Swapping residues in a minibinder against a bacterial acetyltransferase

The target is [ribosomal protein bS18]-alanine N-acetyltransferase.

Target sequence: MDFYIKNVSKNDLAEILEIEKVCHARPWDEKAFNVEISKFFSALSFFFAARDKASDRLLGYIIADKIADYAHISNVAVAPEFRKNGIATGLLKQVERQVFAAGLSSLTLEVRENNEAALEMYKKFGYEIKGRRPKFYEDKYDGLIMWKRL

Starting binder: SAEKELEEAAKKSPKAKKLYEKAKEIPKSKKALKETIDILSNETFSKEDREIILNIASKLMNVKGIDRESLSSIIAILRIAGFGSGGYFSL

Backbone model:
């Protein structure tokens, strides 16, 4: 699958909201995404989308937020029908590149304890489990806290 | 006022108030950042706590007198607790 990565703008939001509703049990609302777009010009957020080169369909997105001297990946989603095509990998590489370019040396995230595919991907990228957040997902599954020094 | 509404929202959950009050100190202290992360790691937030936390984050966007970097960090922390993060995906 041939895709490109772009900075997110307001014109992407309708497509992002559709993916968000199917990917997350507790989806973000439009206001939350607009806040992330507004933070871009202050280098306080890193918000990218992947689009199919042929159809220009939005395939997925990633958000990281600057928190003091590190960045936190707060949302990542790939449309279910386009998974296993390297989209999440591409989005993660772009975020890591831009976080490093902004002078930040570390990334952190949570991953659902039963999401073996995501866990395997993050470990492959050099993320390490450093803790857990009890019942973080759906008041049922722990969130595994992972860190990577860039 | 936005500040009064924020204080009233925070009073509805001791856990939300504790998280918010610690997060406010992050711009001034590396210790506050560590303490806030510890709260996120050690506390269980109920559905009601999460709703209150997200309400606080929403009201913070209208509060004056907080610099943008501090506000951004505080909102990001509250959203970690309120939304959870990560999506379902396969490689």
């Amino acid at each position: 699958m041939d895709f490109y990565i772009k900075n997110v703008s307001k014109n992407d939001l309708a497509e992002i909201l559709e993916i968000e509703k199917v990917c997350h049990a507790r989806p973000w609302d439009e206001k939350a995404f607009n806040v992330e777009i507004s933070k871009f010009f202050s280098a306080l957020s890193f918000f990218f989308a992947a689009r199919d080169k042929a159809s220009d369909r939005l395939l997925g997105y990633i958000i990281a937020d600057k928190i003091a001297d590190y960045a936190h990946i707060s949302n990542v989603a790939v449309a279910p029908e386009f998974r296993k095509n390297g989209i999440a990998t591409g989005l993660l590489k772009q975020v890591e590149r831009q976080v490093f370019a902004a002078g930040l040396s570390s990334l952190t995230l949570e991953v659902r304890e039963n999401n073996e595919a995501a866990l395997e991907m993050y470990k492959k990228f050099g993320y390490e489990i450093k803790g857990r957040r009890p019942k973080f997902y759906e008041d049922k599954y722990d969130g595994l806290i992972m860190w990577k020094r860039l | 006022s936005a500040e009064k509404e924020l204080e009233e929202a925070a009073k509805k959950s001791p856990k939300a108030k504790k998280l918010y009050e610690k997060a406010k100190e992050i711009p001034k202290s590396k210790k506050a950042l560590k303490e806030t992360i510890d709260i996120l790691s050690n506390e269980t937030f109920s559905k009601e706590d999460r709703e209150i936390i997200l309400n606080i984050a929403s009201k913070l966007m209208n509060v004056k007198g907080i610099d943008r970097e501090s506000l951004s960090s505080i909102i990001a922390i509250l959203r970690i607790a309120g939304f959870g993060s990560g999506g379902y995906f396969s490689l």

All structures and binding outcomes here come from evaluating computer-built complexes, and none is measured.

What do G82A, F83I and L91F do to the starting binder?

Prediction: Computed binding goes up sharply, making this candidate the baseline. In the binder's tail, Leu91 rests against target Met121, whereas Phe91 also reaches target Ala88, Ala117 and Ala118 and forms a backbone hydrogen bond with Lys84. The ring plausibly fills this hydrophobic pocket better, though the swaps share the credit. Binder Ile83 keeps only Phe83's contact with target Arg26, and Ala82 contributes little contact.

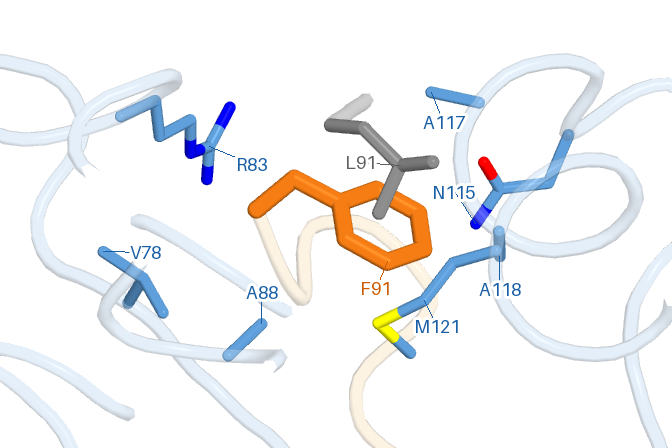
L91F near target Ala88, Ala118 and Met121, with old side chains gray, new ones orange and target residues blue. Throughout, dashed lines are the polar contacts of just the one model drawn; the description keeps to bonds found in a majority of the models.

How does the baseline respond to I37Y, I80T and G84Y?

Prediction: A far weaker binder is expected, with no reliable placement on the target. In the baseline, helical Ile37 lies against target Tyr70 and Trp147, and Ile80 against target His72. Threonine offers less hydrophobic surface, and tyrosine may not fit at loop Gly84, but these are guesses.

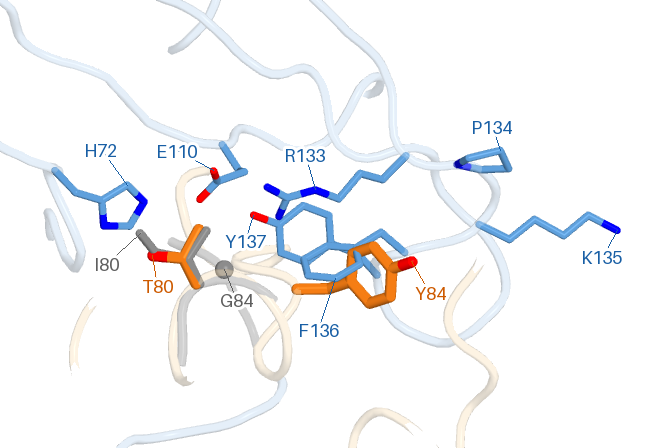
G84Y and I80T overlaid on the baseline pose, near target His72, Glu110 and Phe136.

What about R68E, S85G and Y88D?

Prediction: Computed binding goes down. Binder Glu68 retains Arg68's contacts, and Asp88 gains a salt bridge to target Arg112. However, Gly85 lacks the serine hydroxyl that hydrogen-bonds to target His72, Glu110 and the Ile73 backbone. That loss probably outweighs the gain.

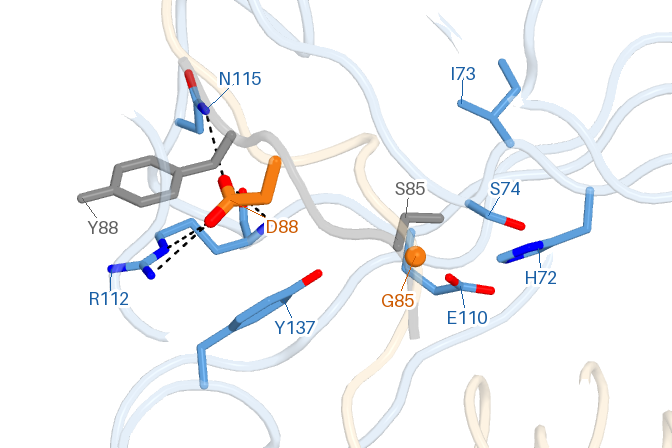
Y88D and S85G near target His72, Glu110 and Arg112.

What follows from I80T, G87W and F91L?

Prediction: The candidate is computed to be strongly unfavorable, and its pose is uncertain. The swaps shrink the binder side chains facing target His72 and the Met121 pocket, and add bulk at Gly87, whose backbone bonds to target His24. Any of these could be responsible.

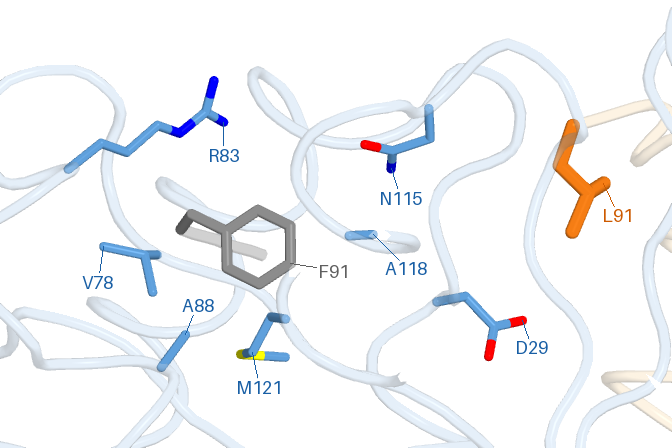
F91L overlaid on the baseline pose, near target Ala88, Ala118 and Met121.

How do K30P, E69Q and Y88K fare?

Prediction: They are predicted to destabilize the complex greatly. The binder loses salt bridges from Lys30 to target Asp69 and from Glu69 to target Lys66. Its new Lys88 pairs with target Glu138 but sits beside the like-charged Arg112, apparently a poor trade.

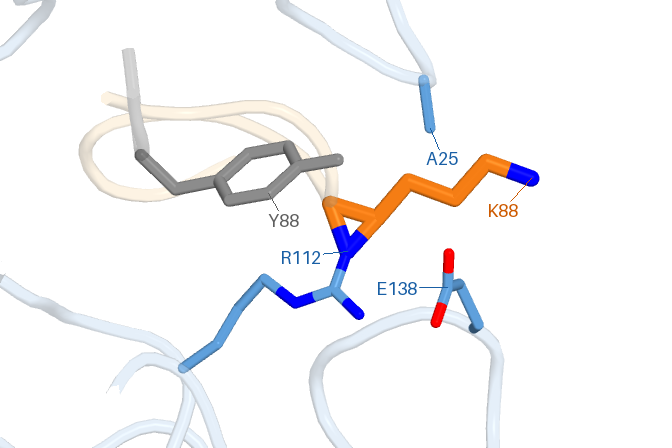
Y88K near target Ala25, Arg112 and Glu138.

What is the effect of L40A, L54F and A81S?

Prediction: Computed binding stays about level, and the baseline is unchanged. Binder residue 40 hydrogen-bonds to target Arg133 through its backbone, which alanine does as well as leucine. Binder Phe54 leans more closely on target Arg26, while Ser81, like Ala81, only grazes target Phe136.

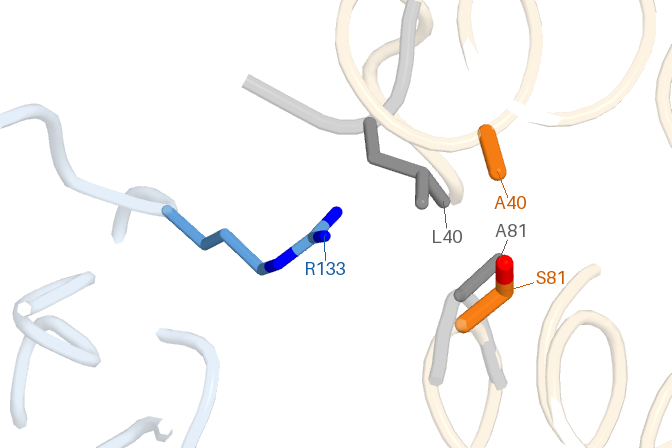
L40A and A81S near target Arg133.

What happens with I37V, L40F and A82S?

Prediction: Computed binding drops steeply, and the binder shifts. Its Val37 loses the contacts with target Tyr70 and Trp147, Phe40 loses the bond to target Arg133, and Arg50 leaves target Phe136. Valine may be too short or phenylalanine too bulky. Binder residue 82 stays marginal.

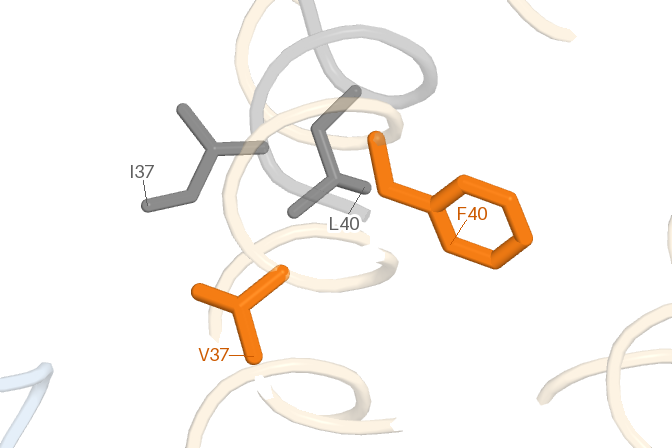
I37V and L40F, with no target residue close enough to draw.

How does a candidate with L40I, S73G and F89L compare?

Prediction: It is expected to be a weaker binder. Its Ile40 loses the backbone bond to target Arg133, and Leu89 trades a backbone bond with target Arg83 for one with Asn115. Gly73 changes contacts little, though glycine may loosen the binder's helix.

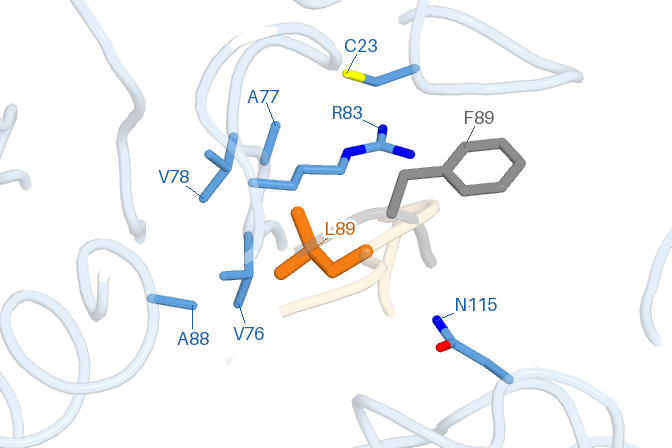
F89L near target Val76, Arg83 and Asn115.

What do R79K, I83A and F89L bring?

Prediction: They are computed to be highly unfavorable. Binder Lys79 gains salt bridges to target Glu36 and Asp65, but the pose moves. Binder Ala83 loses target Arg26, Leu89 loses its bond to target Arg83, and Arg50 separates from target Phe136. New charge pairs seemingly cannot offset a disturbed fit.

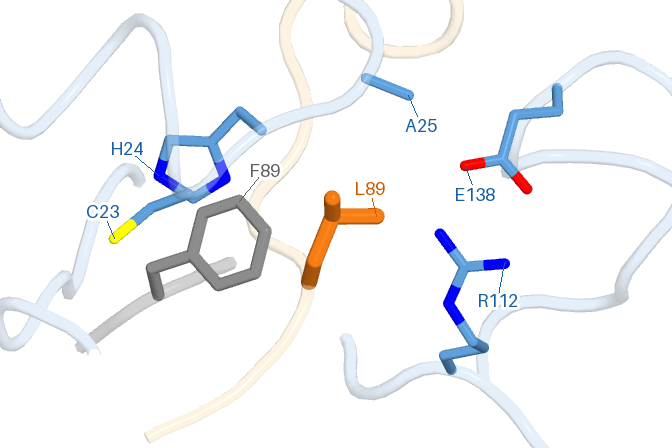
F89L near target Cys23, His24 and Ala25.

Where do L33A, G86P and Y88E lead?

Prediction: Computed binding goes up, and this candidate becomes the baseline. Binder Pro86 gives up glycine's backbone bond with target Ser74 but nestles against His24 and Asn75, perhaps also stiffening the tail. Binder Ala33 keeps target Tyr70 and exchanges Ala68 for Trp147. Glu88 makes looser contact than Tyr88, although its charge may suit nearby target Arg112.

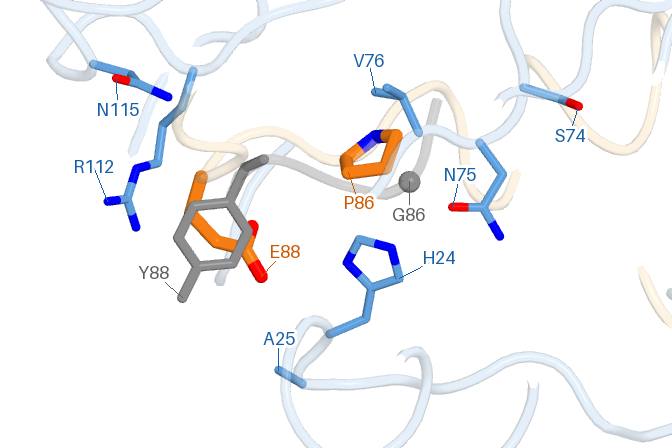
Y88E and G86P near target His24, Asn75 and Arg112.

How do P27A, F89A and S90G affect the baseline?

Prediction: The swaps are predicted to stabilize the complex and are carried forward. Binder Ala89 surrenders Phe89's contacts with target Val76, Ala77, Val78 and Ala88 but keeps its backbone bond to Asn115. Binder Phe91 now reaches Val76, suggesting that the smaller neighbor lets it settle in. Gly90 bonds through its backbone to target Arg83, while binder residue 27 remains peripheral.

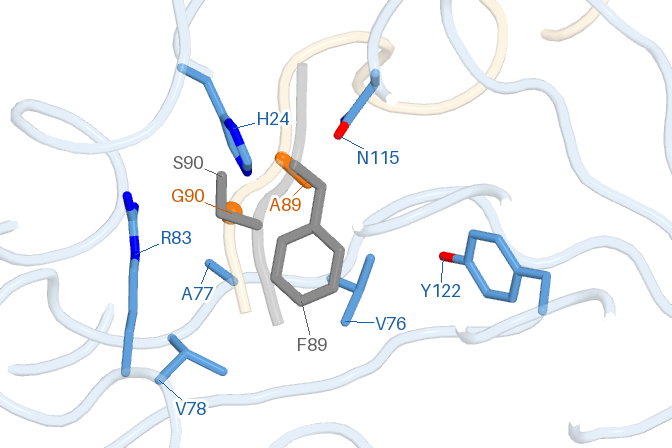
F89A and S90G near target Val76, Arg83 and Asn115.

What comes of K47S, I80N and F91V?

Prediction: A much weaker binder is expected, and no dependable pose emerges. Binder Lys47 only brushes target Asp139, so the likelier causes are a polar asparagine facing target His72 and a valine too small for Phe91's pocket.

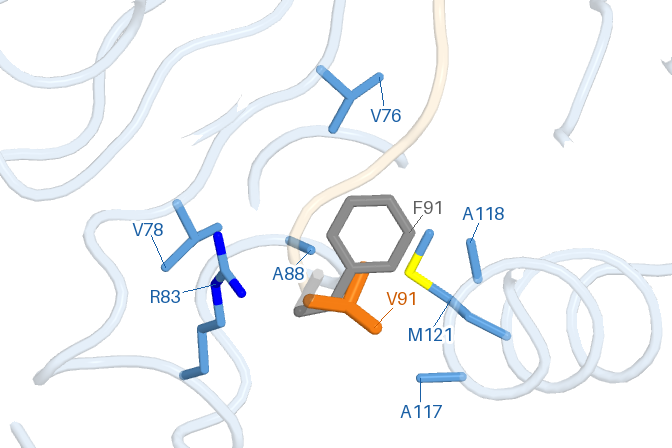
F91V near target Val76, Ala88 and Met121.

And A32L, I83V and E88D?

Prediction: Computed binding goes down. Binder Leu32 loses alanine's backbone bond to target Asp69 and its close fit against Tyr70, possibly through crowding. Binder Val83 remains in light contact, and Asp88 preserves Glu88's hydrogen bond to the backbone of target Ala25.

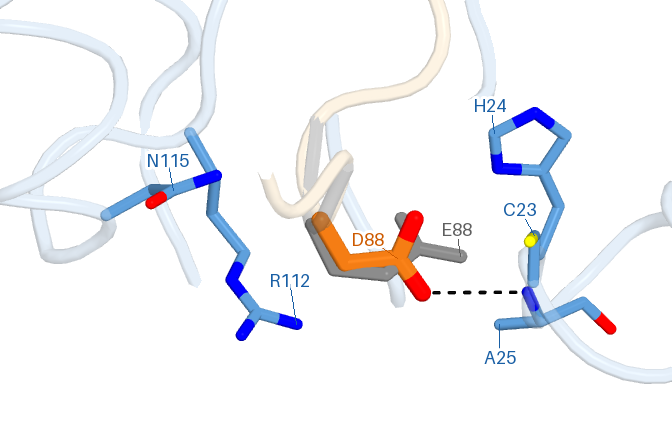
E88D near target Ala25, Arg112 and Asn115.

What changes with I37V, S73L and F91W?

Prediction: The candidate is computed to be strongly unfavorable. Binder Val37 lets go of target Lys130, Ile145 and Trp147, and Leu73 cannot make serine's hydrogen bond to the backbone of target Ala68. Binder Trp91 keeps most pocket contacts but loses target Met121, so a bigger ring shows no evident advantage.

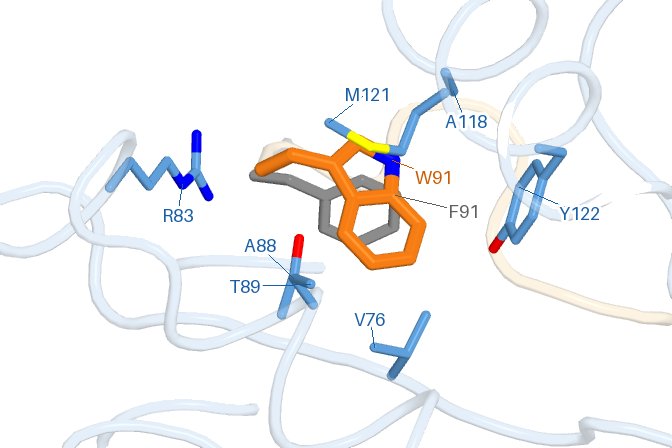
F91W near target Val76, Met121 and Tyr122.

How does the complex take A27F, A82N and I83L?

Prediction: These swaps are predicted to destabilize it severely. Binder Leu83 reaches target Trp28, but the pose shifts, pulling binder Ala32 and Ala33 away from target Tyr70. Neither Phe27 nor Asn82 makes firm contact, and the contacts do not reveal which swap drives the movement.

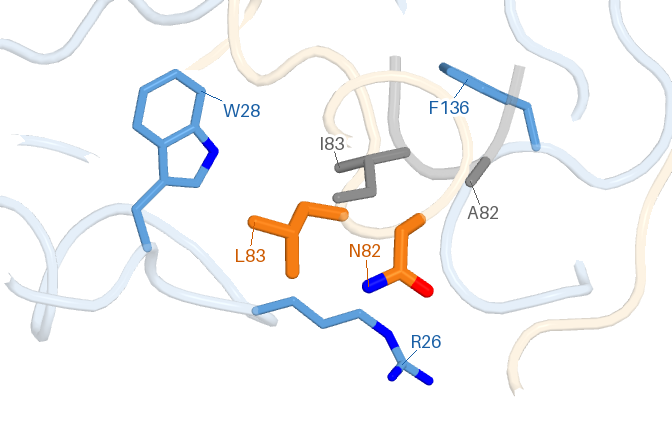
I83L and A82N near target Arg26, Trp28 and Phe136.

The best design overall carries P27A, L33A, G82A, F83I, G86P, Y88E, F89A, S90G and L91F. It is expected to be a far stronger binder than the starting design, and its interface is modelled with confidence.

Final binder: SAEKELEEAAKKSPKAKKLYEKAKEIAKSKKAAKETIDILSNETFSKEDREIILNIASKLMNVKGIDRESLSSIIAILRIAAIGSPGEAGF

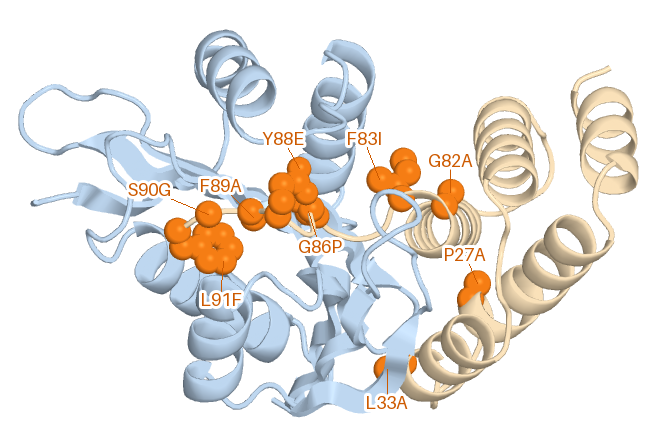
The final complex, with the target pale blue, the binder pale orange and changed side chains as orange spheres.

What does this target want? Although no swap is tested alone, the predictions favor a tail with Phe91 in the pocket of target Val76, Ala88, Ala118, Met121 and Tyr122, preceded by small residues at 89 and 90. They also favor binder Ser85 hydrogen-bonding to target His72 and Glu110, and Pro86 beside target His24.

In the binder's helices, they favor hydrophobic Ile37 against target Ile145 and Trp147, Ile80 against target His72, and small residues at 32 and 33 beside target Tyr70. Useful polar links appear to run from binder Ser73 to target Ala68, Glu69 to target Lys66, and Arg50 to target Asp139. The predictions argue against replacing Ile37 or Phe91, making position 80 polar, putting bulk at Gly84 or Gly87, or accepting a new salt bridge at the expense of these contacts.